Design review of an antibody Fv against a Rhodobacterales metal-binding protein

The target is a metal-binding protein from Rhodobacterales, or possibly one domain of it, with this sequence: MRPEKGDAVISVCANCEGGVALYEALGALVGDEPLRLVPCMNACAQGGALAIREPGREAYLFGGVSAAMAPDLVTFLRLYRAAPKGRIEDARPMGALRHCLIGRIPA

The starting antibody Fv is: VH: QVQLVQSGAEVKKPGASVKVSCKASGYTFTSYFMHWVRQAPGQGLEWMGEIFPSDGDTNYNEKFKSRVTMTRDTSTSTVYMELSSLRSEDTAVYYCARESSRIGLTLWGQGTTVTVSS VL: DIQMTQSPSSLSASVGDRVTITCRASQGIYKFVAWYQQKPGKAPKLLIYSASKLHTGVPSRFSGSGSGTDFTFTISSLQPEDIATYYCQQYFITIWTFGQGTKLEIK

The predicted pose of the binder on its target:
Amino acid sequence: MRPEKGDAVISVCANCEGGVALYEALGALVGDEPLRLVPCMNACAQGGALAIREPGREAYLFGGVSAAMAPDLVTFLRLYRAAPKGRIEDARPMGALRHCLIGRIPA
Amino acid sequence: QVQLVQSGAEVKKPGASVKVSCKASGYTFTSYFMHWVRQAPGQGLEWMGEIFPSDGDTNYNEKFKSRVTMTRDTSTSTVYMELSSLRSEDTAVYYCARESSRIGLTLWGQGTTVTVSS
Amino acid sequence: DIQMTQSPSSLSASVGDRVTITCRASQGIYKFVAWYQQKPGKAPKLLIYSASKLHTGVPSRFSGSGSGTDFTFTISSLQPEDIATYYCQQYFITIWTFGQGTKLEIK
Repeated sequence: MRPEKGDAVISVCANCEGGVALYEALGALVGDEPLRLVPCMNACAQGGALAIREPGREAYLFGGVSAAMAPDLVTFLRLYRAAPKGRIEDARPMGALRHCLIGRIPA
Repeated sequence: QVQLVQSGAEVKKPGASVKVSCKASGYTFTSYFMHWVRQAPGQGLEWMGEIFPSDGDTNYNEKFKSRVTMTRDTSTSTVYMELSSLRSEDTAVYYCARESSRIGLTLWGQGTTVTVSS
Repeated sequence: DIQMTQSPSSLSASVGDRVTITCRASQGIYKFVAWYQQKPGKAPKLLIYSASKLHTGVPSRFSGSGSGTDFTFTISSLQPEDIATYYCQQYFITIWTFGQGTKLEIK
């Protein structure tokens, strides 16, 4: 079941290697979610950087994210929407993406 | 229907401030970035900045950053743009426009004429 | 800031003519260019996004092409209602910027 449109903003680093490819791959899979290319997120050392935030929920920063992980990011969004305050307790459904987490910022 | 309706024309003196409103209807207000674009008489379009109504986060063109403030009121589905320390060169039509993600500015307000004269 | 240099600044053409307008970005912006039409006294209207995609309801005589830094907007057969000023705009990263505009008149 596809998650309903929420207030999350998905920001992809435009300047990281593979960032535009990640943006395009994710854009093909998400609906009307705000998906933005943004300047440097200071997380490019490992490749694609991506942040997800929504008011009242924890924010997540990932690094080393490849375009091939776009389906795992869709799974992340579903879990994020379902979790109280966006706190994901079990990251195993996110596959390889679970290893790309750089940080979480409390709501 | 889906629309953006802006406040009426304003005449201001140099040094004053102006606050233009943009009321959204017919869609989920908090889910789309709102932008402000201005156009001086006989001139082109100039992007001023954006706001995400869900959290109020803004990003401004550096040209205006010291004088512009964008806010929103989610209870009335309205965004505001306030420009302070007005100069004659701020005489323009000011547009709000909603972004459709990955497409562009697909929905525009009717424009608000601000005239700055001594 | 990414500058968009649009040319020509004005042009006149006859009904039925093929009209071409160009836009050059000061740095690579992939395909993230939109084209807007603005008639006197009216708000701009989106015609083309992603360099070449027609927005809903836009007549097929309008087209766009290009990637990287060089972009072209074409009206295949000019119609009387196409009298307007046309703008290119980059939306790769904020600060978003417009070209200076091309005023199109019909002979």

The site spans a target helix carrying V20, Y23, E24 and G27, strand residues V9 and L35 to V38, and loops that contribute D7, A14, G31 to P34, P39 and P55. Antibody residues are marked VH or VL, and numbering runs sequentially along each chain. All structures and effects on binding are computed estimates, and none has been tested by experiment. Each variant is compared with the reference, meaning the best design up to that point.

The first variant is VH F33->Y/F52->Y/D55->N. In the starting design, VH F33 rests on target V9 and R36, VH F52 on target D7, V9 and P34, and VH D55 touches target P55 while forming a salt bridge with R53. Under these replacements, the interface is predicted to become neither stronger nor weaker, and the reference stands. VH Y52 gains a hydrogen bond to the backbone of target D7, but VH Y33 loses target V9 and VH N55 loses the salt bridge. The effects may cancel, or each may be small.

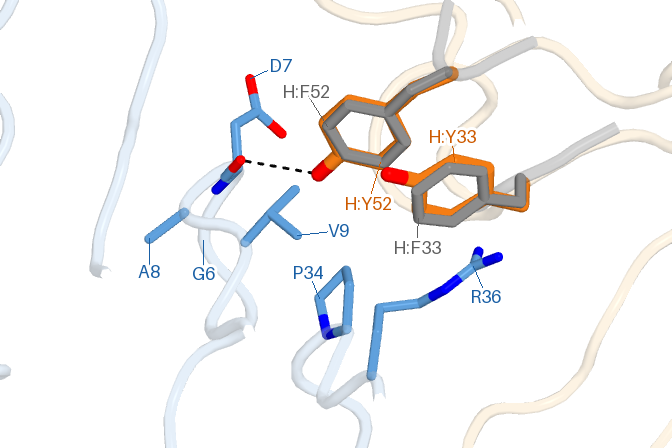
VH F52->Y/F33->Y near target D7, V9, P34 and R36, with old side chains in gray, new ones in orange and target residues in blue. These views use one predicted model apiece and draw its polar contacts as dashes; the text goes by what most predictions agree on, which may be fewer bonds.

VL I93->T replaces a CDR-L3 isoleucine that only grazes target A14, L37, V38 and P39. In this variant, predicted recognition of the target is better, and it becomes the reference. The threonine settles against target V38 and P39, and VH F33 picks up target P34. Threonine is branched like isoleucine but shorter, which probably lets the loop seat more closely at the end of the strand.

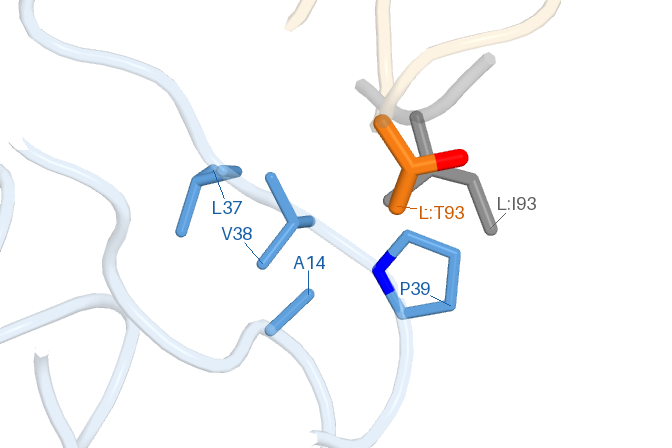
VL I93->T beside target A14, L37, V38 and P39.

VL T93->S removes a methyl group from the side chain now lying against target V38 and P39. Binding drops sharply, per the model, and the threonine stays. No reliable bound arrangement emerges for the serine variant. Taken with the isoleucine result, this suggests a narrow size preference, with serine too small to fill the space.

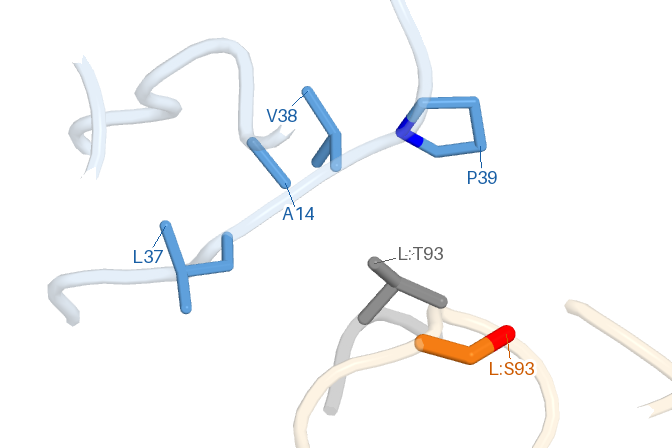
VL T93->S with target A14, L37, V38 and P39.

VH D57->W replaces a CDR-H2 aspartate that forms a salt bridge with target R53. Under this replacement, the interface is expected to become much weaker, so the aspartate is kept. The complex can no longer be modeled with confidence. The lost charge may contribute, but the first variant gives up another bridge to target R53 at no net cost, so the bulk of tryptophan is also a plausible cause.

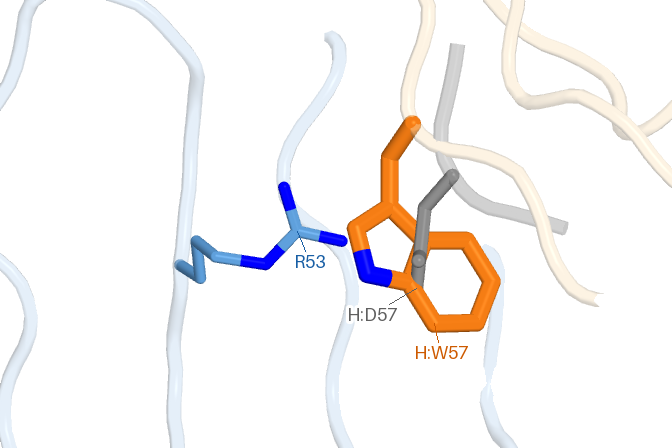
VH D57->W next to target R53.

VL F32->Y adds a hydroxyl to a CDR-L1 ring that lies against target V20, Y23 and L37. In this variant, modeled recognition improves, and the new reference carries both VL Y32 and VL T93. The tyrosine keeps those contacts and adds a hydrogen bond to target E24, although VH F33 slips off target P34. The gain probably arises because the ring still covers the hydrophobic patch while its hydroxyl reaches a carboxylate at the rim.

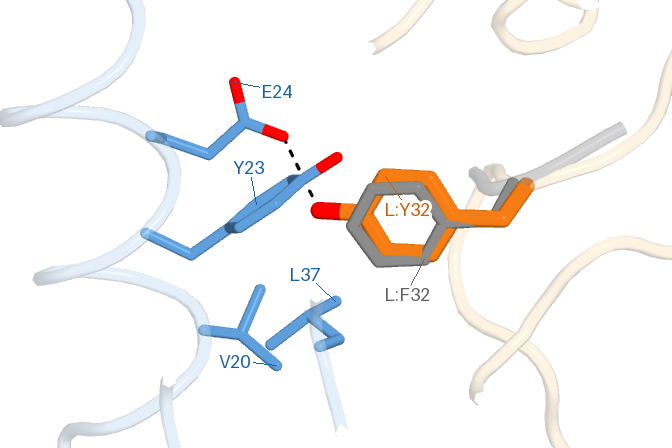
VL F32->Y among target V20, Y23, E24 and L37.

VH R102->Y changes a CDR-H3 arginine that lies along target Y23, G27 and L35 and hydrogen-bonds to the backbone of G31. Predicted binding falls steeply, and the reference is unchanged. The variant has no dependable placement on the target. Arginine combines a flexible stem with a tip that donates hydrogen bonds to backbone carbonyls, and a rigid ring probably cannot do both jobs at the end of this helix.

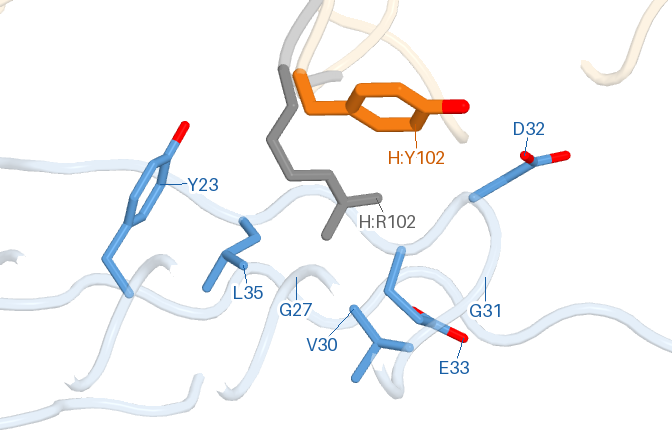
VH R102->Y laid onto the earlier design's pose, with target Y23, G27, G31, E33 and L35.

VH T28->K puts a lysine at a CDR-H1 position that has no consistent contact with the target. Under this replacement, the computed interface is about as strong as before, and the lysine is not carried forward. It forms salt bridges with target E4 and D7 and a hydrogen bond to the backbone of K5, while VH Y32 gains a hydrogen bond to target D32. Such peripheral polar contacts may barely repay the cost of shedding water and ordering a flexible side chain.

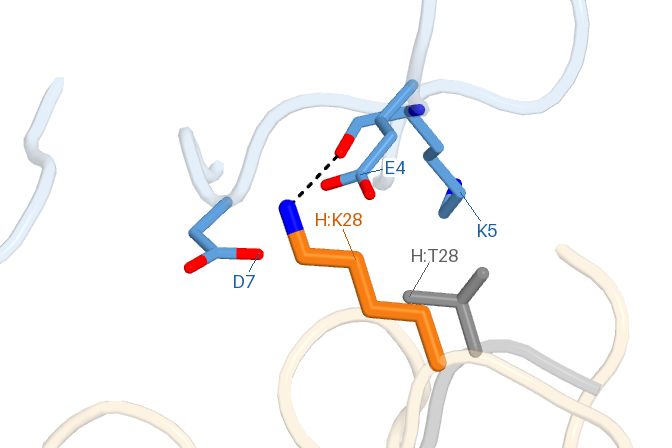
VH T28->K near target E4, K5 and D7.

The next variant combines VH S31->P/Y32->H with VL I95->V. VH S31 touches target K5 and hydrogen-bonds to D7, VH Y32 brushes target D32, and VL I95 has no lasting target contact. In this variant, predicted recognition is better, and all three replacements enter the reference. VH P31 rests on target D7, while neither VH H32 nor VL V95 steadily engages the target. VH S54 gains a hydrogen bond to target D7 and leaves P55. Proline may stiffen CDR-H1 in a useful shape, but the gain cannot be assigned to any one replacement.

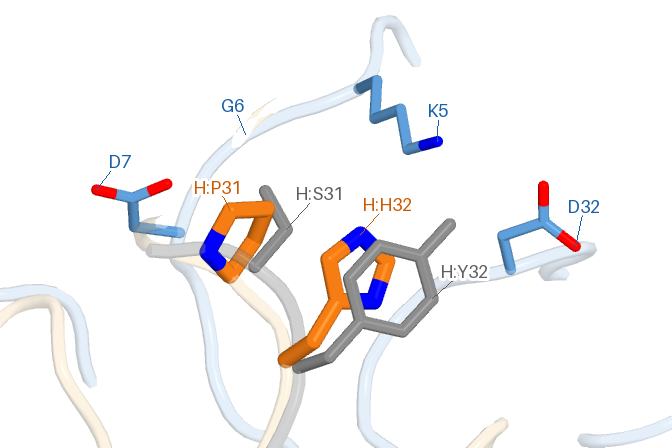
VH S31->P/Y32->H with target K5, G6, D7 and D32.

VL Y30->I exchanges a CDR-L1 ring that sits against target V20 for a branched aliphatic side chain. Binding drops by a wide margin, per the model, and the tyrosine is retained. Isoleucine still touches target V20, so the contacts do not explain the loss. The broad, flat shape of the ring may matter.

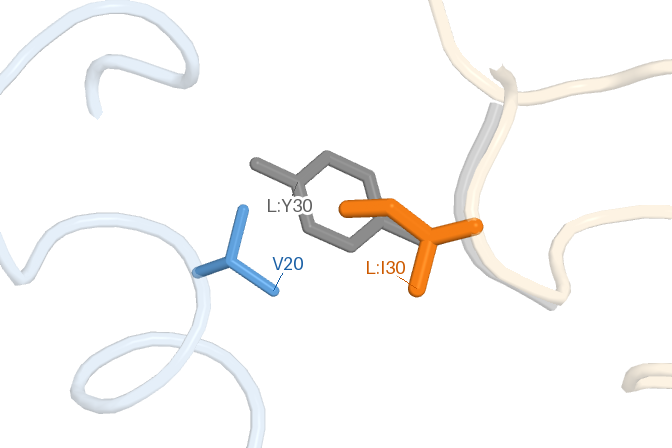
VL Y30->I beside target V20.

VH S54->T/E99->L/R102->S alters CDR-H2 and CDR-H3 together. VH S54 hydrogen-bonds to target D7, and VH E99 forms a salt bridge with target R36. VH R102, besides lying on target Y23, G27 and L35, now bonds to the backbone of G27, G31 and E33. Under these replacements, the interface is predicted to become far weaker, and none is kept. No trustworthy complex results. Leucine cannot pair with a charge and serine lacks arginine's reach, so both are likely liabilities, though this variant does not separate the three effects.

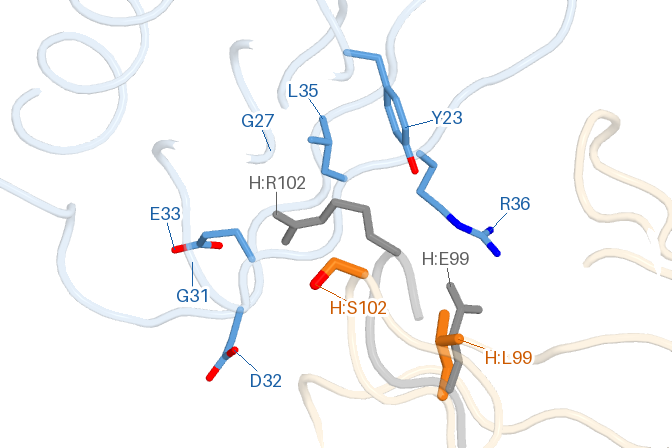
VH R102->S/E99->L laid onto the earlier design's pose, with target Y23, G27, G31, E33, L35 and R36.

VH H32->E places a negative charge at a CDR-H1 position with no stable target contact. In this variant, computed recognition is much poorer, and the histidine remains. The binding mode becomes uncertain, and no lost contact accounts for it. Since tyrosine and histidine are both tolerated, a ring may support the loop, or glutamate may be repelled by acidic target residues such as D7 and D32.

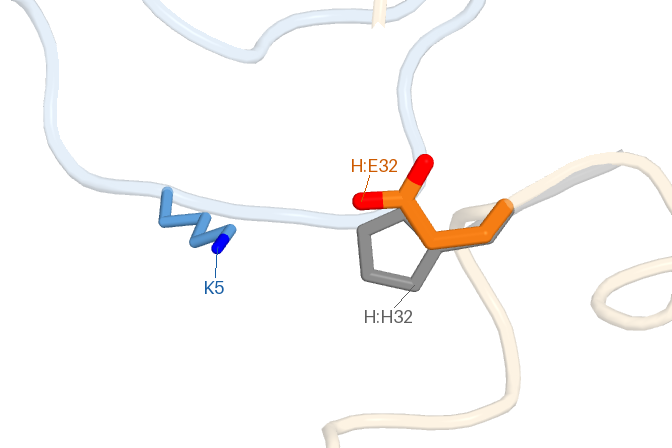
VH H32->E laid onto the earlier design's pose, with target K5.

Another variant joins VH S54->Y/S101->G to VL T93->I. In the reference, VH S54 hydrogen-bonds to target D7, VH S101 bonds to the backbone of target E33 and L35, and VL T93 meets target V38 and P39. Modeled binding falls heavily, and the reference holds. VH Y54 lies against target D7, E54 and P55, trading the hydrogen bond to D7 for one to E54. VH G101 loses its hold on the target, and VL I93 makes only glancing contact. Elsewhere, VL F92 gains target V20, but VH P31, F33 and R102 lose target D7, V9 and E33, respectively. The damage may be shared, since isoleucine has already fared worse than threonine at VL 93 and both VH replacements give up hydrogen bonds.

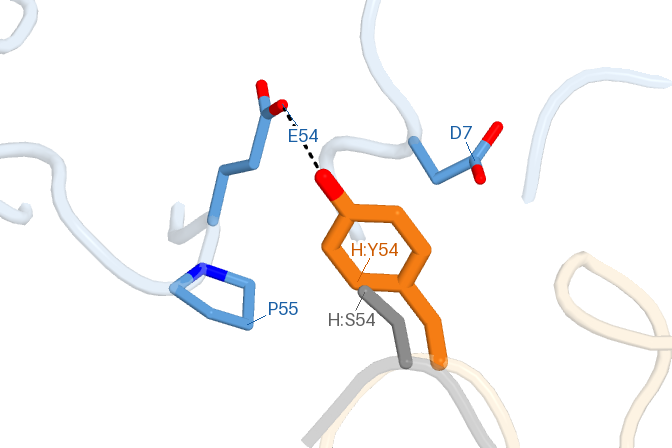
VH S54->Y near target D7, E54 and P55.

VL F92->V shrinks a CDR-L3 residue that covers target A14 and L37. Under this replacement, the interface is expected to weaken greatly, so the phenylalanine stays. Valine reaches only target L37, while VL T93 loses target P39 and VH R102 loses its bond to the backbone of target G27. The large ring appears both to fill space and to help seat the rest of the interface.

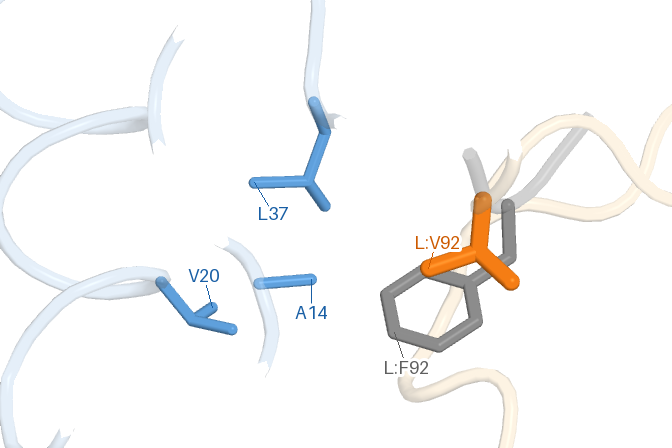
VL F92->V with target A14, V20 and L37.

VH S54->F, made alone, replaces the serine that touches and hydrogen-bonds to target D7. In this variant, predicted recognition is far poorer, and the serine is kept. The ring contacts target D7 and P55 without a hydrogen bond, while VH P31 loses target D7 and VH F33 loses target V9. The same losses accompany VH Y54, which suggests that a bulky ring here pushes CDR-H1 away from the target.

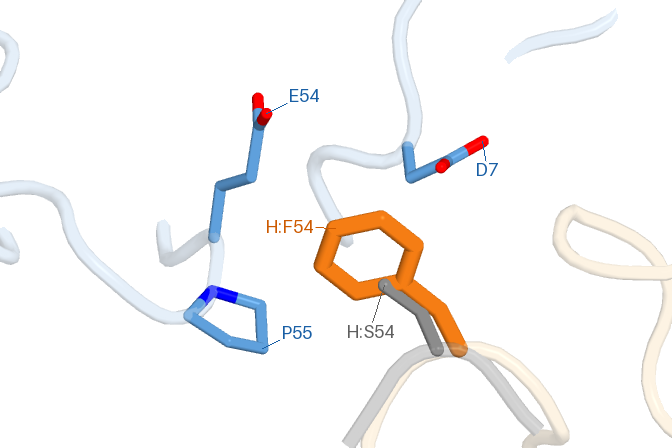
VH S54->F beside target D7, E54 and P55.

VL Y32->N puts a short amide in place of the tyrosine that covers target V20, Y23 and L37 and bonds to E24. Binding drops markedly, per the model, and the reference is retained. Asparagine only skims target Y23 and L37. VL Y30 picks up a hydrogen bond to target E24, but VL K31 loses its salt bridge to that residue. Across phenylalanine, tyrosine and asparagine, ring packing looks like the main requirement and the hydroxyl like an added benefit.

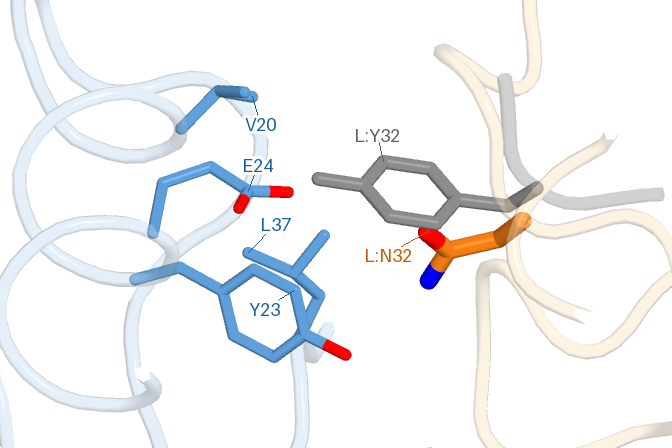
VL Y32->N among target V20, Y23, E24 and L37.

VH R102->L puts a purely hydrophobic side chain where arginine lies on target Y23, G27 and L35 and bonds to the backbone of G27, G31 and E33. Under this replacement, the interface is predicted to become much weaker, and the arginine stays. The antibody docks differently, with the leucine against target V9, I10, P34 and L77. Together with the tyrosine and serine variants, this suggests that arginine's long reach to the target backbone helps fix the antibody's orientation.

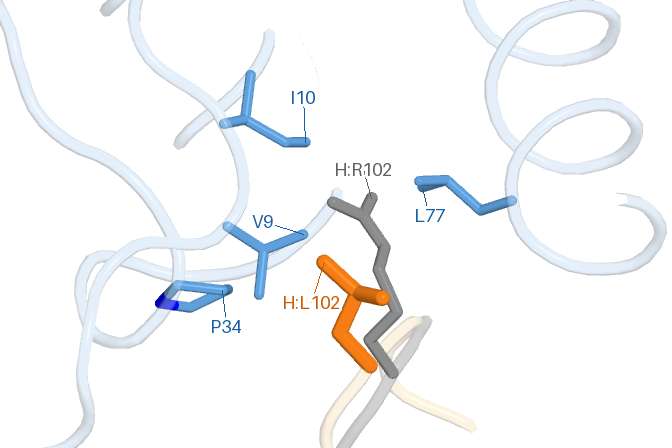
VH R102->L with the old binder laid onto the new pose, showing target V9, I10, P34 and L77.

The best design overall carries VH S31->P/Y32->H and VL F32->Y/I93->T/I95->V. It is predicted to bind far better than the starting Fv, and its interface is modeled with confidence. Its sequence is: VH: QVQLVQSGAEVKKPGASVKVSCKASGYTFTPHFMHWVRQAPGQGLEWMGEIFPSDGDTNYNEKFKSRVTMTRDTSTSTVYMELSSLRSEDTAVYYCARESSRIGLTLWGQGTTVTVSS VL: DIQMTQSPSSLSASVGDRVTITCRASQGIYKYVAWYQQKPGKAPKLLIYSASKLHTGVPSRFSGSGSGTDFTFTISSLQPEDIATYYCQQYFTTVWTFGQGTKLEIK

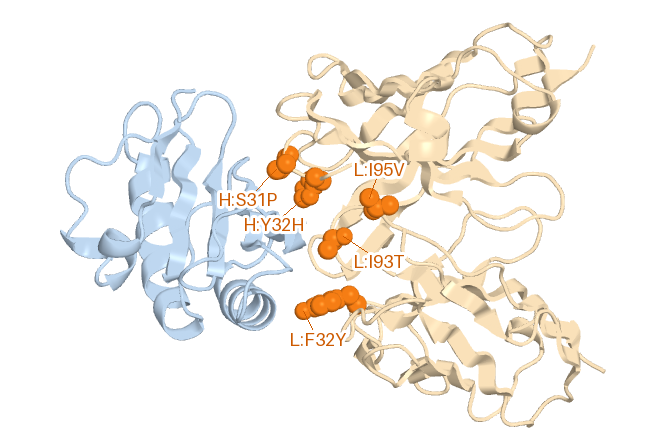
The whole final complex, with the target in pale blue, the binder in pale orange and side chains that differ from the start as orange spheres.

The predictions favor aromatic packing from VL on the hydrophobic surface shared by the target's helix and strand. That means tyrosine at VL 30 over target V20, tyrosine at VL 32 over target V20, Y23 and L37 with its hydroxyl at E24, and phenylalanine at VL 92 over target A14 and L37. Against target V38 and P39, VL 93 does better as threonine than as the larger isoleucine or the smaller serine.

From VH, they favor well-placed polar groups: above all arginine at VH 102, reaching the target backbone at G27, G31 and E33, and a small hydrogen-bonding residue at VH 54 beside target D7. The best design also keeps VH E50 and E99 paired with target R36, VH S101 bonded to the target backbone, and VH F33 and F52 over target V9 and P34, though none of these is tested alone. VH P31, VH H32 and VL V95 are supported only as a set. The predictions argue against large rings at VH 54 or 57, glutamate at VH 32, and smaller residues in place of the contacting VL aromatics, and they show no clear return on extra salt bridges from VH 28.